Designing an antibody against a bacterial acylphosphatase

The binder, an antibody Fv, covers a surface of bacterial acylphosphatase made mostly of two loops, one rich in glycine and one with exposed hydrophobic side chains, edged by charged residues.

Target sequence: MTTVRILISGFVQGVGFRHFIKSNAQSLNLTGWVKNIPGGNVEANIQGDEKNIESLIALCKKGPFLSEVENIEVEKNNDSERFDKFEILK

Starting design: VH: EVQLVESGGALVQPGRSLRLSCAASGFTFSKYGMHWVRQAPGKGLEWVSGIKAFNGQTGYADSVKGRFTISRDNAKNSLYLQVNSLRAEDTALYYCVKNAVGIRVDGIRIKVMDYWGQGTLVTVSS VL: DIVMTQFPLSLPVTPGEPASISCRSSQSLLLYDEILKLDWYLQKPGQSPQLLIYLVSNRASGVPDRFSGSGSGTDFTLKISRVEAEDVGVYYCMQSQKPYTFGQGTRLEIK

Predicted starting complex, target first:
């Protein structure tokens, strides 16, 4: 059970990115949240099996068609909070 | 100065194929998504296909899926459209279009189709 | 596909008078509370299209302030406060929420 924070930059807001992440996280049995950051980035906190987290990050590198992902920063989250579902926080 | 020069349009019979090209200059080609948009004579605009800058992902209008293939060569600053199994309804002026960056007051970066070439004419006639 | 419908299709205008062009989408452009992705283009006679307004109301570089855009949901409007001879051409709205679709165009002419 691993928790990872990612910060996605580029043309990533207004393109359905949060829904893309939520749908794929649910399919990969991952929990956590995703939100738009003022200034244009997308932030997600992802919890679950490490292999499935890596799969979600690989999907985010492509992103939805209307997006253009320039960079993804990934860091291990030391927060001990547990999540029961994957939510969009707005 | 951004310049987009299309070529490869011709008069062809139905069922034939063409390769359209767009030579780009005046910007860092590899940093921008590109599109093909067409306009039938005397008609409006129709988006045909697009290709992303960073991962090369492509998209197509339903009317051309399976028949048209968009591609890019960043080393040659060139965009291409392979147009196969041409039909009369594909007759149009085909524009090469560059994305540009729009920024809202809240800092959100968005893509806009801002620079258009002069177009290359494809005529499909028996 | 999201269908974009423009009204009127033909717009004769006296120079110096205002003009208004409507664009309606077949479904809301507020999917998932996302940014309204509605742009306007002008194609002057014999020229390629050029960007006029992006994101409903933002003027592209070099566009005079007599052009303004507004709208929300499914209904969008382009206004020209005082039409000049150089404004002649065909105006297109375009949505970019589900790839891209254009309206059928509004031909603005001086009468």

Every structure here is computed, and so is every verdict on whether binding rises, falls or holds; nothing is measured. Numbering runs sequentially along each chain. Binder residues are marked VH or VL, and unmarked residues are the target's.

1. Hypothetically, would VH Ala53Val and VH Asp106Asn make binding worse or better? Neither, by prediction, so the starting design remains the current lead. In CDR-H2, the valine keeps alanine's backbone hydrogen bond to Glu68 and adds nonpolar contact, while VH 106 makes no lasting contact either way. Losses elsewhere, including VH Gln57 against Phe65, may offset the gain.

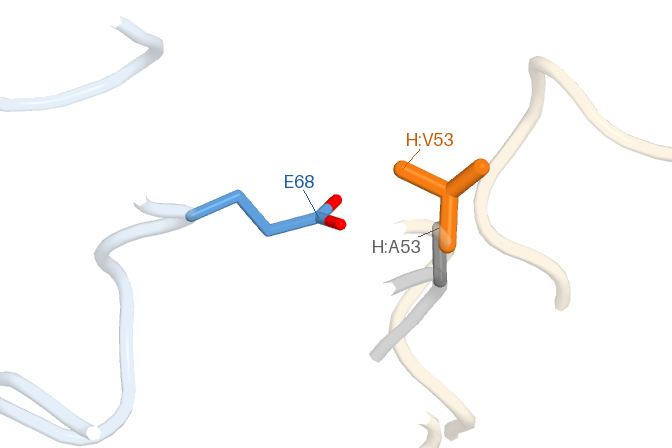
VH Ala53Val beside Glu68, with the old side chain gray, the new one orange and target residues blue. Here and below, any dashes link polar atoms that lie close in one sampled model; the text goes by what most predictions agree on, which may be fewer bonds.

2. Do VH Asn55Asp, VH Thr58Ala and VL Lys98Asp make the binder stickier? Yes, it is predicted to be stickier, and this becomes the current lead. The contacts do not explain why: VH 55 loses its hydrogen bond to the Lys62 backbone, and the other positions only graze Phe65 and Leu66. Added negative charge near Lys61 and Lys62 may help.

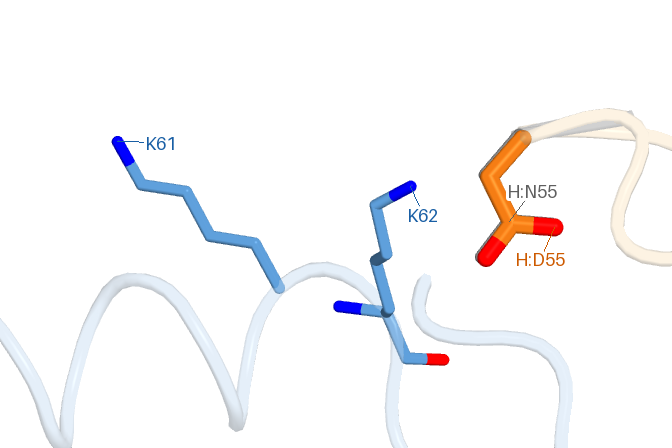
VH Asn55Asp near Lys61 and Lys62.

3. Weaker or stronger with VL Tyr32Leu, VL Asp98Glu and VL Tyr100Leu? Weaker, in the model, so the current lead stays. VL 32, in CDR-L1, still meets His19 and reaches Ile88, but loses its backbone hydrogen bond to Arg18. In CDR-L3, both new residues lean on Phe65, and VL 100 leaves Leu66. CDR-L1 also lets go of Gly14, perhaps outweighing the new contacts.

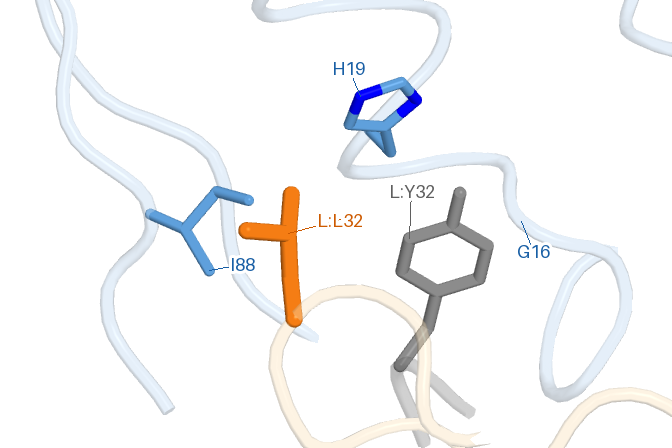
VL Tyr32Leu with Gly16, His19 and Ile88.

4. If only gains are worth keeping, do VH Asp55Asn, VL Tyr32Phe and VL Pro99Trp qualify? They don't; predicted binding drops sharply. VH 55 gives up its charge, and VL 32 loses its bond to Arg18 while resting against Gly16 and His19. The tryptophan touches Phe65 as proline did, but the framework residue VH Trp47 no longer does, which suggests crowding.

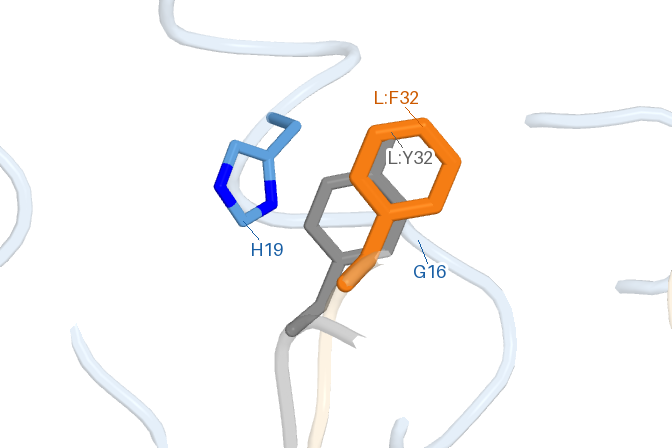
VL Tyr32Phe with Gly16 and His19.

5. Would VH Lys111Leu and VL Tyr32Asp leave binding worse or better? Better, as computed, and both are carried forward. In CDR-H3, leucine gives up lysine's hydrogen bond to the Leu66 backbone but still lies against Phe11 and Glu68, plausibly sparing the cost of burying a charge. The aspartate forms a salt bridge with Arg18 and a hydrogen bond to His19. Either mutation could account for the gain.

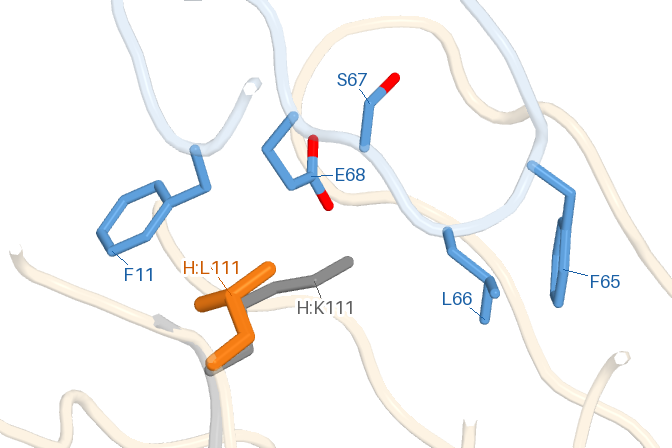
VH Lys111Leu among Phe11, Phe65, Leu66, Ser67 and Glu68.

6. Is the binder stickier with VL Lys37Arg and VL Pro99Leu? No, it is predicted to be far less sticky. Where lysine only brushed the target, arginine bonds to the Gly14 backbone and touches Leu66. The leucine still meets Phe65, but VH Trp47 and VH Gln57 lose it, and VH Arg109 loses its salt bridge with Glu70. Proline's compact, rigid ring may be what lets Phe65 settle.

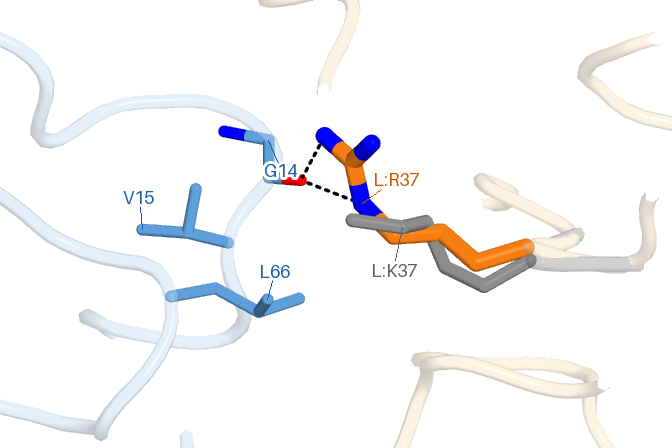
VL Lys37Arg with Gly14, Val15 and Leu66, the old binder laid onto the new pose.

7. Does binding weaken or strengthen with VH Leu111Asp, VL Asp33Ser and VL Tyr100Phe? It is predicted to weaken greatly, and the model finds no reliable placement for the binder, so explanations are tentative. Judging from the current lead, the mutations put a negative charge beside Phe11 and Glu68, remove a salt bridge with Arg18, and take the hydroxyl off a ring touching Leu66.

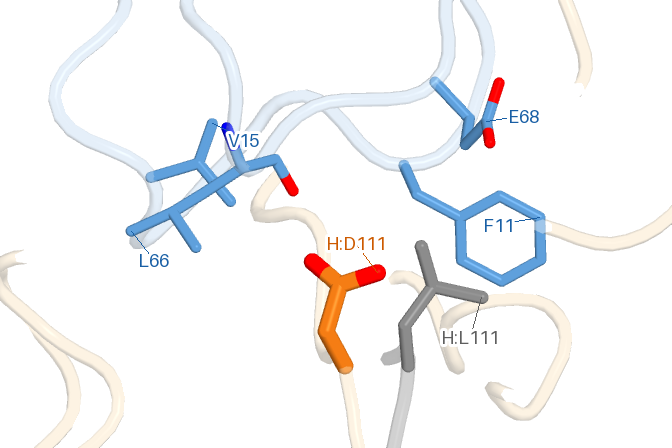
VH Leu111Asp near Phe11, Val15, Leu66 and Glu68, the variant laid onto the earlier design's pose.

8. On a budget that covers only improvements, do VH Lys52Arg, VH Arg109Glu and VL Asp32Asn qualify? They don't; computed binding falls steeply. The arginine reproduces lysine's hydrogen bonds to Lys62, Pro64 and Ser67. VH 109 still touches Phe11, but its charge reversal ends the salt bridge with Glu70, and neutral VL Asn32 loses the one with Arg18. The broken charge pairs are the likelier cause.

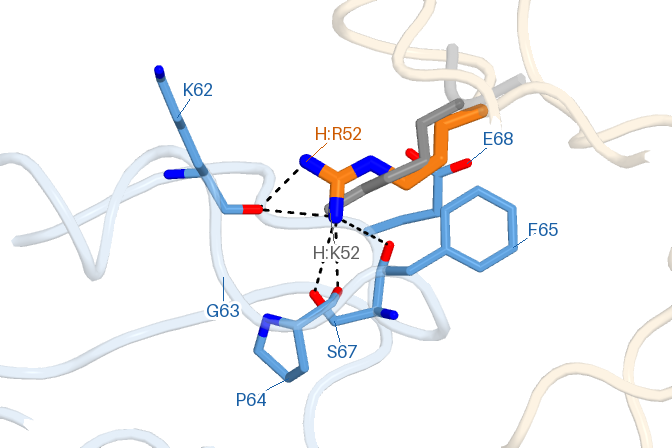
VH Lys52Arg with Lys62, Gly63, Pro64, Phe65, Ser67 and Glu68.

9. Would VH Gly33Gln and VH Leu111Phe make for a worse binder or a better one? Worse, the prediction says. Glycine in CDR-H1 hardly reaches Glu68, whereas glutamine hydrogen-bonds to it and to the Ser67 backbone. The phenylalanine keeps leucine's partners. Yet VH Phe54 loses its side-chain contact with Glu68 and VH Gln57 leaves Phe65, as though the added bulk displaces CDR-H2.

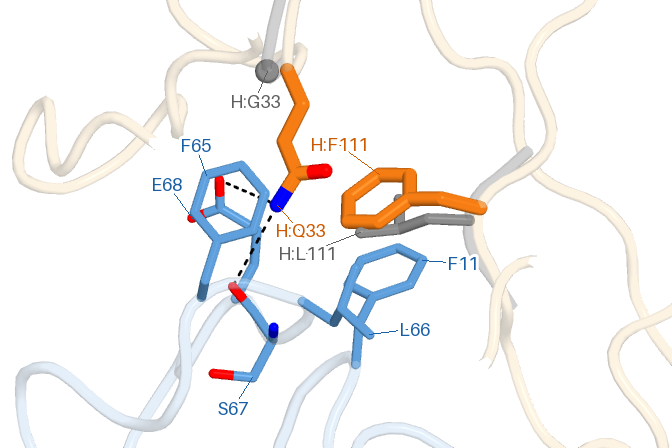
VH Leu111Phe and VH Gly33Gln with Phe11, Phe65, Leu66, Ser67 and Glu68.

10. Do VH Gly59Tyr and VL Ile35Ser make the binder stickier? No, less sticky in the model. The tyrosine gains contact with Phe65 while VH Gln57 loses it, so this may be merely an exchange. Small, polar serine abandons the contacts isoleucine makes with Gln13 and Gly14.

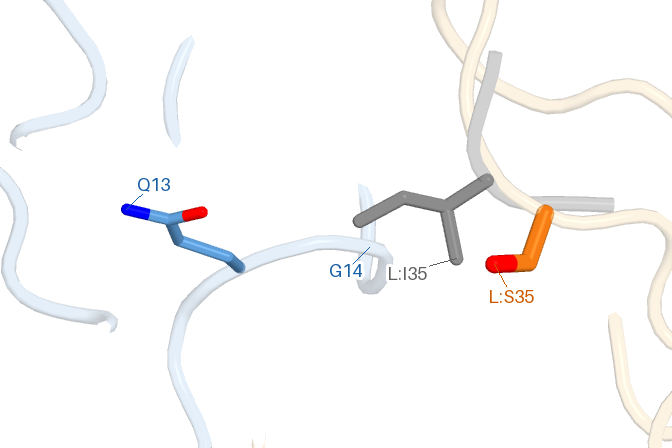
VL Ile35Ser beside Gln13 and Gly14.

11. Weaker or stronger with VL Ile35Leu and VL Lys37Arg? Neither; predicted binding is about level, and the current lead stays. The leucine also slips off Gln13 and Gly14, while the arginine again bonds to the Gly14 backbone and touches Leu66. Loss and gain may cancel. Since arginine is tolerated here, suspicion for step 6 falls on VL Pro99Leu.

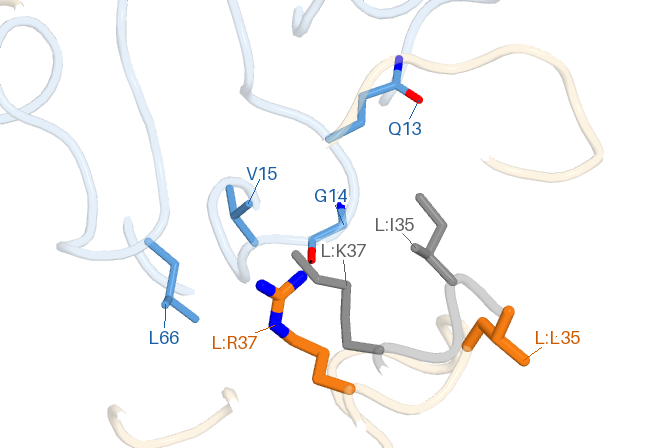
VL Lys37Arg and VL Ile35Leu with Gln13, Gly14, Val15 and Leu66.

12. If a variant must bind better to earn its place, do VL Lys37Arg and VL Gln97Phe qualify? They do; predicted binding rises, and this becomes the current lead. The arginine bonds to the Gly14 backbone, while the phenylalanine, like glutamine, only skims Leu66. VH Arg109 and VL Asp32 gain bonds to the backbones of Gly10 and Gly16, and VL Leu31 reaches Val15. The pair may seat the binder more snugly on this loop.

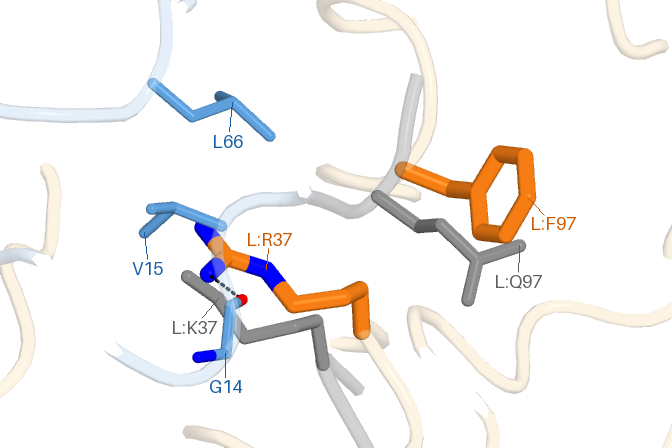
VL Lys37Arg and VL Gln97Phe with Gly14, Val15 and Leu66.

13. Would binding be worse or better with VH Leu111Ile, VL Leu31His and VL Phe97Glu? Much worse, by prediction. The isoleucine touches Leu66 in place of Phe11 and Glu68, the histidine leaves Val15 and Gly16, and the glutamate hardly meets the target. The bonds to Gly10 and Gly16 disappear too. Side-chain shape, as well as nonpolar character, appears to matter here.

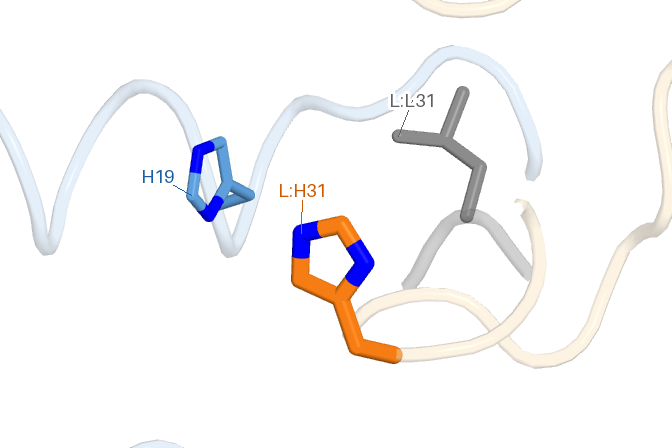
VL Leu31His near His19, the old binder laid onto the new pose.

14. Is the binder any stickier with VH Asp55Trp and VH Leu111Asp? No, it is expected to be far less sticky. The tryptophan trades contact with Lys62 for Lys61 and bonds to the backbones of Lys61 and Val69. The aspartate loses Phe11 and Glu68, and VH Ile108 leaves Gly39 and Gly40. As in step 7, an acid seems ill suited between an aromatic ring and another acid.

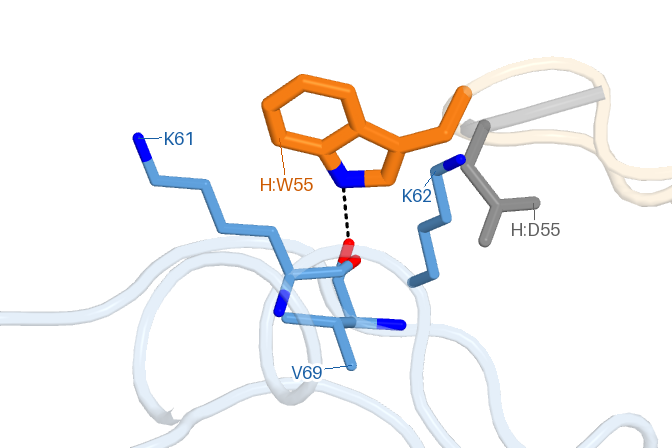
VH Asp55Trp with Lys61, Lys62 and Val69.

15. Weaker or stronger with VH Arg104Tyr and VL Asp32Thr? Weaker, as modelled, so the current lead stays. VH 104 goes from a marginal touch on Gln13 and Gly14 to no lasting contact. The threonine rests against His19 but loses aspartate's hydrogen bonds to Gly16 and Arg18, probably a poor trade at this polar site.

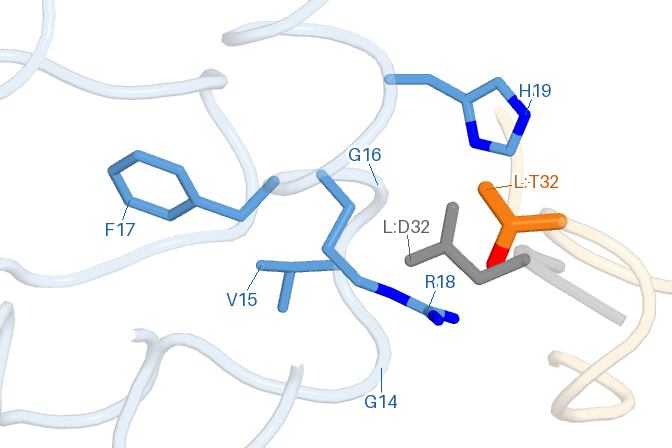
VL Asp32Thr with Gly14, Val15, Gly16, Phe17, Arg18 and His19.

The best design comes from step 12 and carries VH Asn55Asp, VH Thr58Ala, VH Lys111Leu, VL Tyr32Asp, VL Lys37Arg, VL Gln97Phe and VL Lys98Asp. It is predicted to bind far better than the start, with a confidently modelled interface.

Final design: VH: EVQLVESGGALVQPGRSLRLSCAASGFTFSKYGMHWVRQAPGKGLEWVSGIKAFDGQAGYADSVKGRFTISRDNAKNSLYLQVNSLRAEDTALYYCVKNAVGIRVDGIRILVMDYWGQGTLVTVSS VL: DIVMTQFPLSLPVTPGEPASISCRSSQSLLLDDEILRLDWYLQKPGQSPQLLIYLVSNRASGVPDRFSGSGSGTDFTLKISRVEAEDVGVYYCMQSFDPYTFGQGTRLEIK

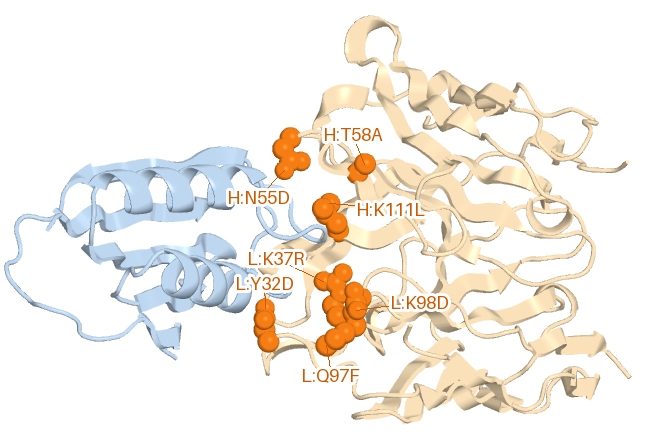
The final complex, with the target pale blue, the binder pale orange and side chains that differ from the start as orange spheres.

What does this target want? The predictions favor nonpolar cover for its exposed hydrophobic residues: VH Val101 and VH Leu111 at Phe11, VH Trp47 and VH Gln57 at Phe65, and VL Tyr100 at Leu66. Along the glycine-rich loop, they favor VL Leu31 and VL Ile35 for fit, with VL Arg37 and VL Asp32 bonding to the backbone. They also favor complementary charges: VH Arg109 at Glu70, and an acidic CDR-L1 at Arg18, where VL Glu34 makes the final salt bridge. CDR-H2 holds the other loop through a long basic side chain at VH 52 and backbone bonds from VH 53 and VH 54 to Glu68.

The predictions disfavor an acid at VH 109 or VH 111, larger replacements for VL Pro99, loss of aspartate at VL 32, and extra bulk around Glu68 and Phe65. Because the mutations always come in groups, these preferences are inferences rather than isolated effects.